# Design review: a helical minibinder for a PilZ domain

The target is a PilZ domain-containing protein from Candidatus Omnitrophota, or possibly one domain of it.

Target sequence: MSQKVERRKYPRIRDENISIKLSGDGFDTITQSLDVSASGIYCKVDRPIPVMSRVQLVLSLPGKPNASHPITMNIDGVVVREHPVKKDGRVQYYDVAIFFNMLMPKERKSLIQYINSRVE

Starting binder, 76 residues in three helices: NEEELMRHIIAFLKLNVRIAFFLLEDLGLSQKETEDLGDQNAEAFAKKYGASDKIKQDLKKILKIIVSTVWKIVNN

Here is the predicted structure of the unmutated complex.
Amino acid sequence: MSQKVERRKYPRIRDENISIKLSGDGFDTITQSLDVSASGIYCKVDRPIPVMSRVQLVLSLPGKPNASHPITMNIDGVVVREHPVKKDGRVQYYDVAIFFNMLMPKERKSLIQYINSRVE
Amino acid sequence: NEEELMRHIIAFLKLNVRIAFFLLEDLGLSQKETEDLGDQNAEAFAKKYGASDKIKQDLKKILKIIVSTVWKIVNN
């Protein structure tokens, strides 16, 4: 019997409520998360961002329902996967995976807490 | 100059060890998929820093070794 091996070290959640501001050389764009973990994030963008591009991310995590202050964090990231999604031979958007190259310990704890609160 | 290029190569390799863990462990990519992305990363590096074709091919070989090693760690 084949046994599937879970390869993921960090839990990942599908969460589309995280606002992401991506900035790099010559661009500044806003998107929403698709998948997130403590080590990286997956999102759709409307432009090519080549692999190995350094990017700055500003994540905005929604707070508790009654909280007046969302949690924001600044992350130094690297694009590690970029896949154009095509329809009728034309690129509709790009799926990008971004590795969190630098995330301060306090911010990592906050992100882990947010993720854990969404895992059943 | 050659010293500056070597510093960039070292930084690139250190980063790619961490990227291999992310791709294999967090995203769950196959070894082959991760090697293919490594080839793309070496191409991007060579274009950015004007590295020779020999350096580019050597980096691809080194990245395959890194990926194979990380794959064994993640799957053991």

The target's site lies mostly on β-strands, with hydrophobic M52, V78, V80 and F99 bordered by polar S37, S39 and N101 and several arginines. All structures and binding outcomes here are computational predictions, not measurements.

Each candidate mutates the parent, the best design so far, and its mutations carry forward only if it becomes the new parent.

## The M52 patch and the arginine-rich loop

N16→R/N41→K replaces two asparagines near target M52: N41 rests on it and N16 grazes it. In this variant, predicted recognition of the target is far poorer. No reliable binding position emerges, perhaps because positive charges suit this hydrophobic patch badly.

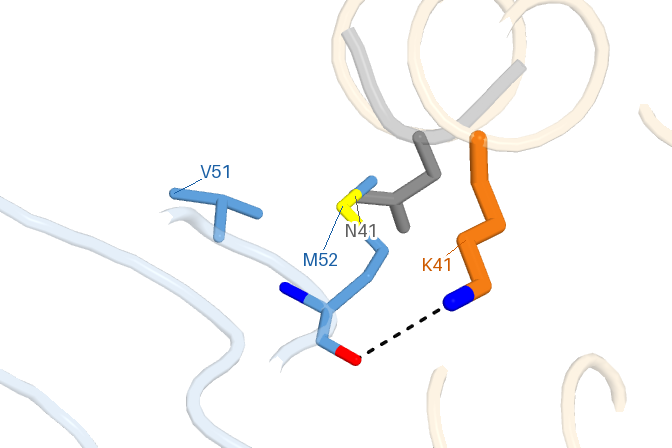
N41→K near target V51 and M52, with the old side chain gray, the new one orange and target residues blue. In every panel, a dashed line is a polar contact in that particular model; the text follows the consensus of the predictions, so the two can differ.

L24→I/Q40→R/S68→K changes two residues without steady contacts, plus Q40, which brushes target V51. Predicted affinity goes up, making this the parent. R40 lies against V51 and binds target E82 through a salt bridge and a hydrogen bond to its backbone. It is the likeliest contributor, though it is not tested alone.

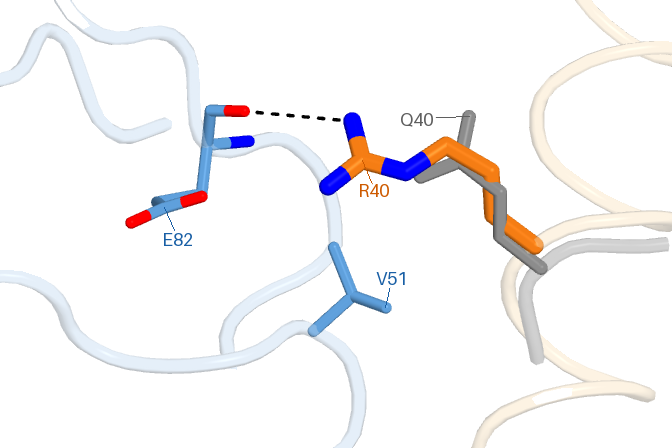
Q40→R beside target V51 and E82.

R18→Y/D26→Y replaces two charged residues. R18 lies on target F99 and hydrogen-bonds to N101, while D26 pairs with target R12 and hydrogen-bonds to S37 and S39. The predicted effect is much weaker binding. The binder finds no convincing placement, suggesting that bulky rings cannot reproduce one or both polar networks.

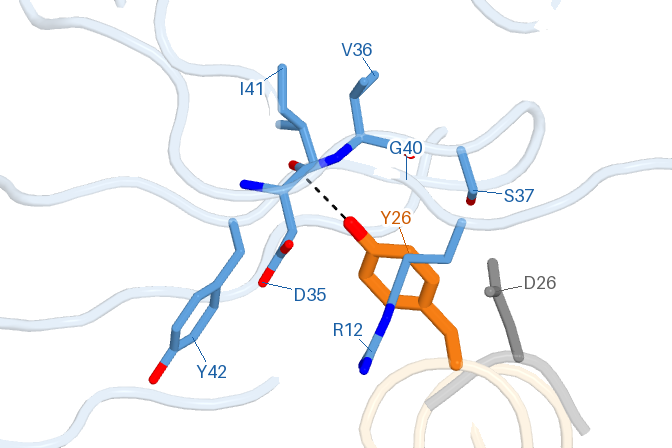
D26→Y among target R12, S37 and Y42.

D26→N/L27→D/L37→Q neutralizes that aspartate and replaces leucines touching target Y42 and R81, respectively. Modelled recognition is far poorer. The binder shifts, although N26 keeps both serine bonds, D27 pairs with target R12 and R81, and Q37 bonds to the target's V80 backbone. A relocated charge apparently cannot make up for the original charge and leucine packing.

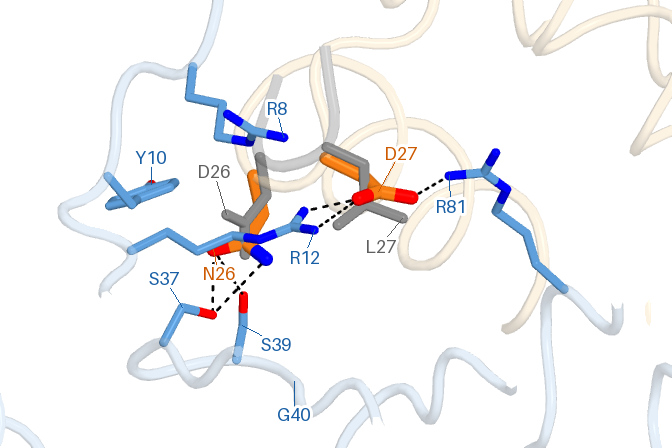
D26→N/L27→D near target R12, S37, S39 and R81.

E25→Q/A44→Q alters E25, which lies against target R8 and K9, and A44, which touches target M52. Predicted affinity rises, and this becomes the parent. Q25 contacts target R7 and R8 and bonds to the R7 backbone, Q44 spans target V51 and M52, and binder D26 gains a salt bridge to R8. Either glutamine could account for the gain.

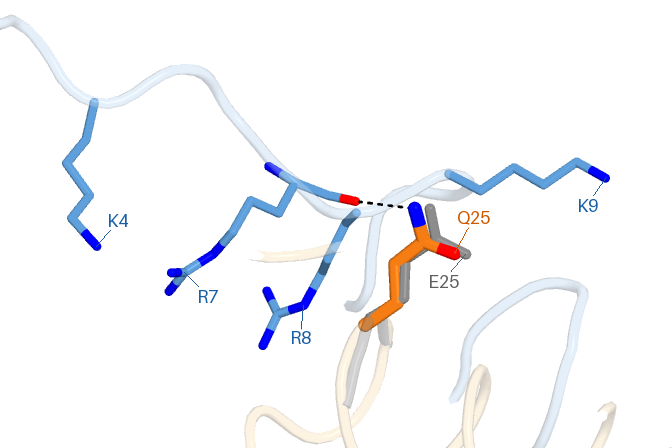
E25→Q beside target R7, R8 and K9.

## The hydrophobic face of the strands

L15→F/L23→I changes L15, on target V78 and F99, and L23, on target V80 and R81. Binding is expected to get much weaker. F15 adds target M52, but binder F12 loses it, and I23 retains only V80. The ring may crowd its neighbor, or the branched isoleucine may fit poorly.

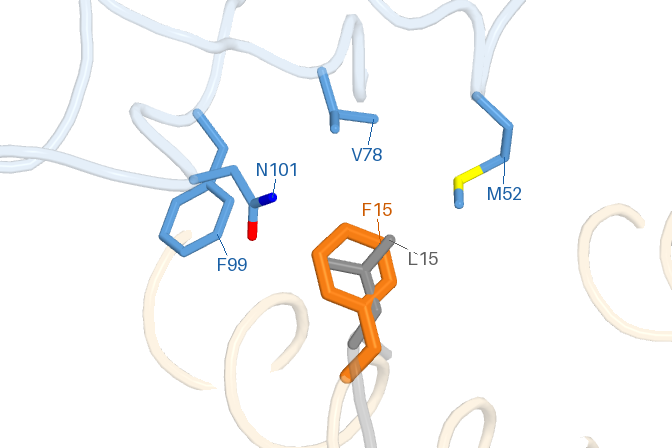
L15→F among target M52, V78 and F99.

L15→F/L37→F pairs the same mutation with a ring replacing the leucine on target R81. Predicted recognition is far poorer. Both rings reach target M52 and other residues, while binder F12 again loses M52. The shared L15→F is suspect, though never isolated, and extra contacts evidently need not mean a better fit.

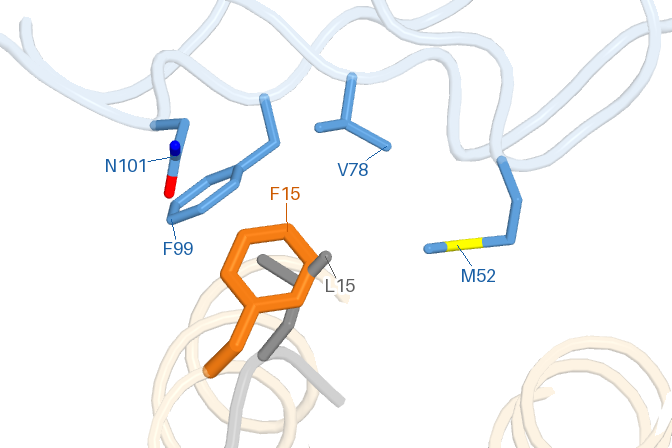
L15→F with target M52, V78, F99 and N101.

L29→A/Q44→T shortens a loop leucine on target R81 and the helix 2 glutamine on target V51 and M52. Computed affinity goes down. A29 only grazes R81 and T44 makes no lasting contact, so both probably lack the necessary reach.

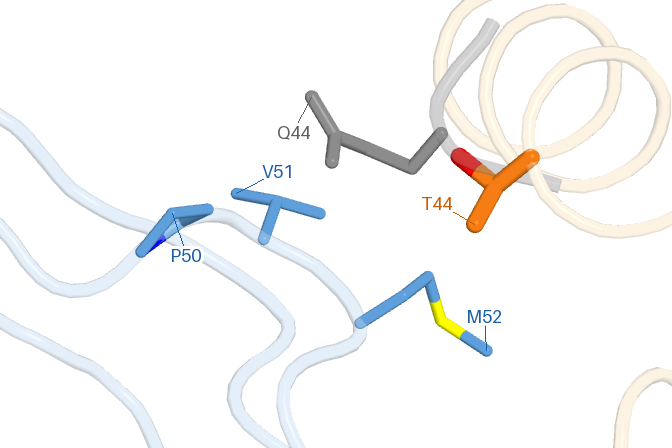
Q44→T near target P50, V51 and M52.

F12→Y/N41→Y puts tyrosines at two positions touching target M52. The predicted effect is stronger binding, and this candidate becomes the parent. Y12 keeps M52, while Y41 covers target V51, M52 and V80 and bonds to the V80 backbone. Binder L15 and I19 also gain M52, although R40 loses its salt bridge. Fuller burial of the patch plausibly explains the pair's advantage.

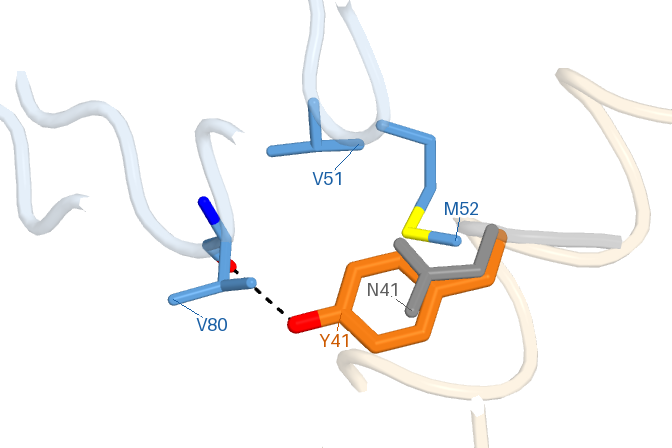
N41→Y against target V51, M52 and V80.

## The polar rim and its neighbors

R18→E/L37→A reverses the charge beside target F99 and N101 and trims the leucine on target R81. In this variant, modelled recognition is far poorer. E18 keeps F99 without the N101 bonds, A37 hardly reaches the target, and several helix 1 residues lose target M52. Lost hydrogen bonds and looser packing may both contribute.

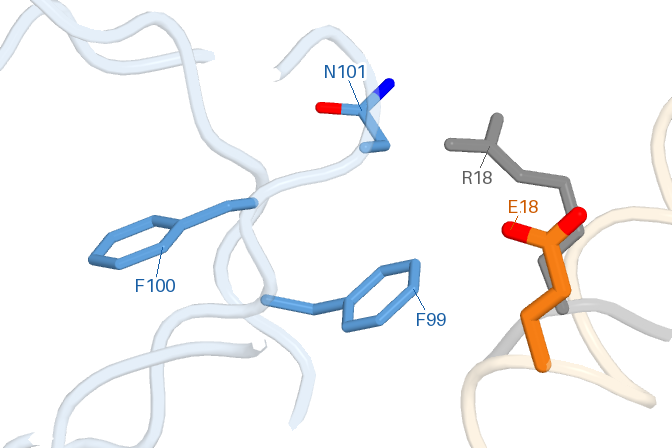
R18→E near target F99 and N101.

R18→I/Q25→W replaces the same arginine and the glutamine on target R7 and R8. Predicted affinity falls. W25 preserves the bond to the R7 backbone and I18 still touches target F99. The cost may lie in the missing bonds to target N101, or in binder D26 losing its salt bridge to R8.

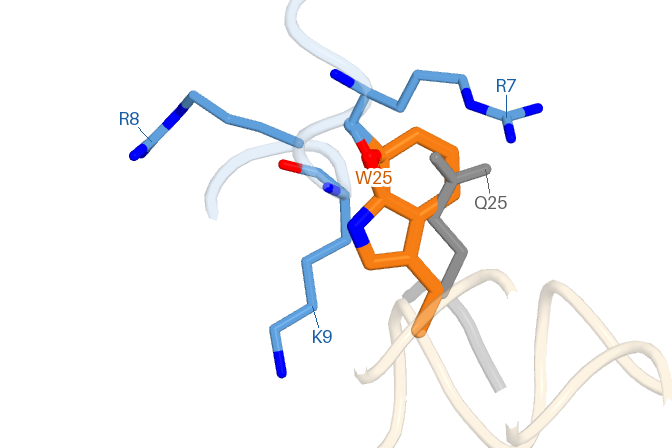
Q25→W beside target R7, R8 and K9.

D26→S/L29→I/L37→N changes the aspartate bridging target R8 and R12, and two leucines on target R81. Binding is expected to be much weaker. S26 bonds to target S39 and, through backbone, R12, but cannot form salt bridges. I29 keeps R81, whereas N37 loses it. The missing charge is a plausible cause, alongside reduced packing.

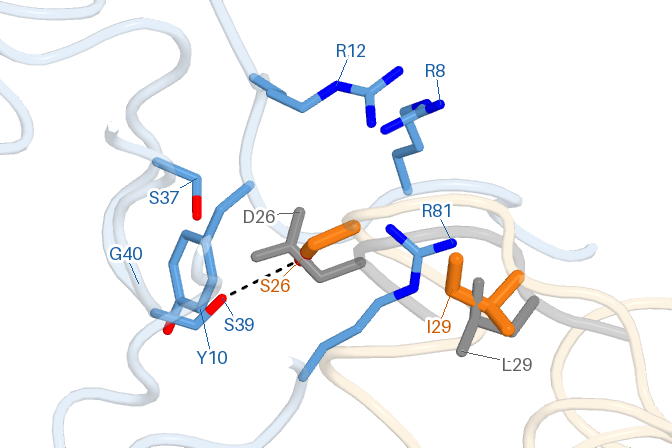
D26→S/L29→I with target R8, R12, S39 and R81.

L15→I/R18→I/F22→Y alters three residues around target F99, of which F22 also covers target S39, G40, V80 and I98. Predicted recognition is poorer. I15 makes only glancing contacts, I18 lacks the bonds to target N101, and Y22 loses I98. Any of these losses could matter.

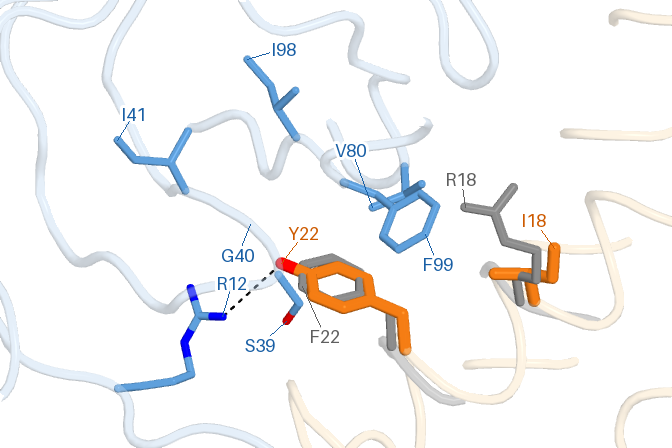
R18→I/F22→Y near target S39, G40, I98 and F99.

Y12→K/R40→K substitutes lysines for residues resting on target M52 and V51, respectively. Predicted affinity drops sharply. K12 has no stable contact, K40 merely brushes target E82, and binder Y41 loses V51 and its backbone hydrogen bond. The replaced side chains may help hold the surrounding cluster in place.

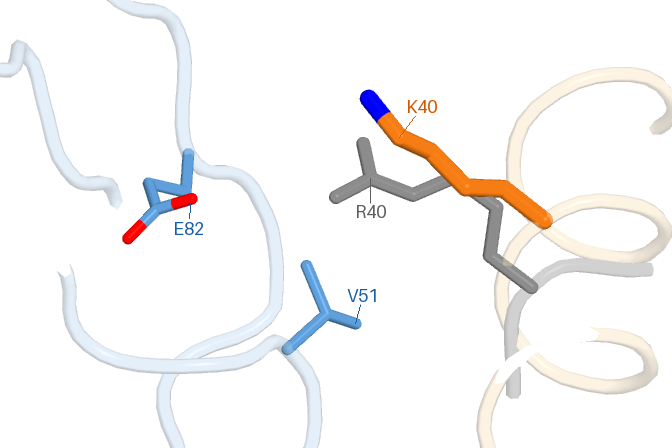
R40→K near target V51 and E82.

## Around V80 and R81

L15→I/D26→Y/Y41→M changes the leucine on target M52, V78 and F99, the aspartate between the target's arginines and serines, and the tyrosine bonded to target V80. The expected effect is much weaker binding. No dependable complex forms, as with the earlier candidate containing D26→Y, which implicates that mutation without isolating it.

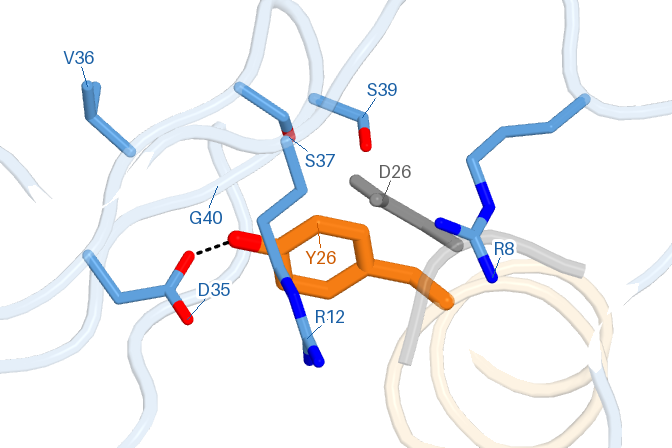
D26→Y among target R8, R12, S37 and S39.

F22→Y/L23→A adds a hydroxyl to the ring over target G40 and F99 and shortens the leucine on target V80 and R81. Computed recognition is poorer. Y22 keeps the ring's contacts, but A23 loses touch, and binder Q25 and D26 give up bonds to the target loop. Lost leucine packing is a reasonable explanation, though the hydroxyl may contribute.

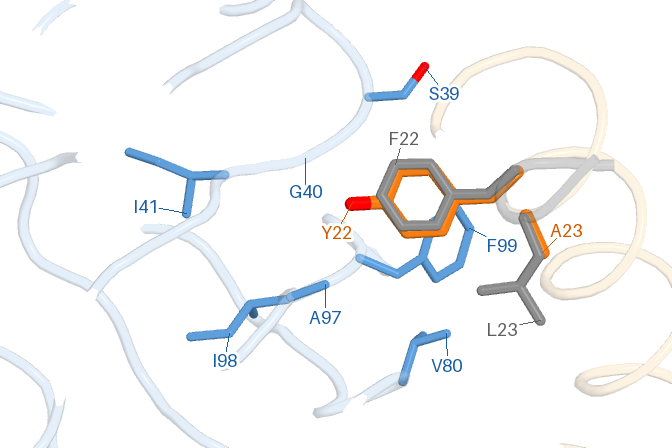
F22→Y/L23→A near target G40, V80 and F99.

L23→V/L29→G shrinks two leucines that meet target R81. Predicted affinity goes down. V23 touches only target V80, and G29 scarcely reaches R81. Binder L27 and E33 pick up R81, apparently without compensating, and glycine may also loosen the binder's loop.

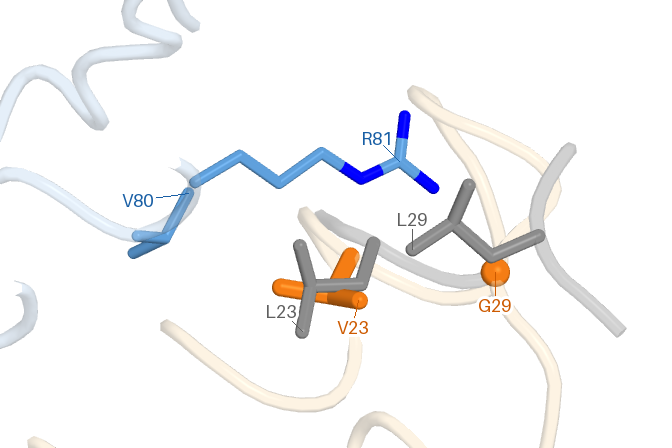
L23→V/L29→G beside target V80 and R81.

L23→Q/L27→K/R40→M changes L23, on target V80 and R81, L27, on target R12 and Y42, and R40, on target V51. Binding is predicted to get much weaker. Q23 hydrogen-bonds to its partners and M40 keeps V51. K27 pairs with target D35 but sits close to positively charged R12, and binder D26 loses both salt bridges. Disruption of that charge network probably outweighs the new bonds.

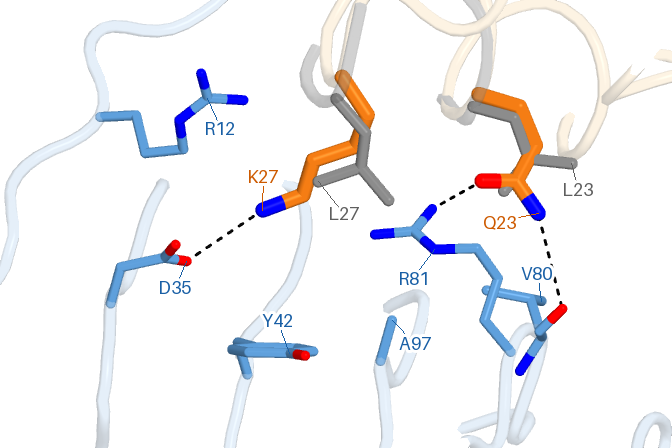
L23→Q/L27→K with target R12, D35, V80 and R81.

Y41→H/N75→Q replaces the tyrosine on target V51, M52 and V80 and a helix 3 asparagine that skims target R7. Modelled recognition is poorer. Both new residues keep the old contacts, including the bond to the V80 backbone, so contacts do not explain the result.

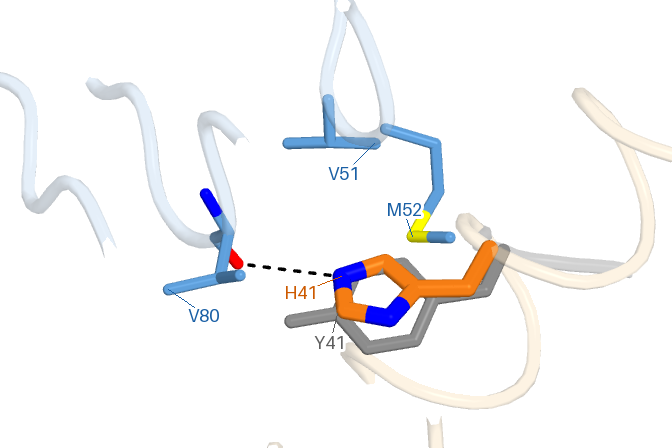
Y41→H against target V51, M52 and V80.

## The interface as a whole

The best design carries F12→Y/L24→I/E25→Q/Q40→R/N41→Y/A44→Q/S68→K. It is predicted to bind far better than the start, with a confidently modelled interface.

Final sequence: NEEELMRHIIAYLKLNVRIAFFLIQDLGLSQKETEDLGDRYAEQFAKKYGASDKIKQDLKKILKIIVKTVWKIVNN

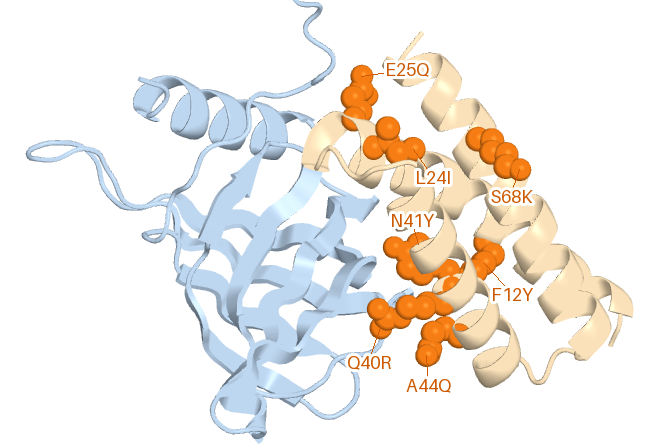
The final complex, with the target pale blue, the binder pale orange and side chains that differ from the start as orange spheres.

The predictions favor a hydrophobic center with specific polar contacts around it, although grouped mutations make each positional preference an inference. On binder helix 1, they favor an aromatic residue at 12 and L15, I19, F22 and L23 across target M52, V80 and F99. At the rim, they favor arginine at 18 for target N101, glutamine at 25 for the target's R7 backbone, and aspartate at 26 for target R8, R12, S37 and S39.

Leucines at binder positions 27, 29 and 37 appear to suit packing against the target's arginines. On helix 2, the favored arrangement is tyrosine at 41, combining packing with a hydrogen bond, and long R40 and Q44 side chains reaching target V51.

The predictions argue against replacing binder D26 or R18, enlarging L15, shortening the interface leucines, or placing lysine beside target M52 or R12.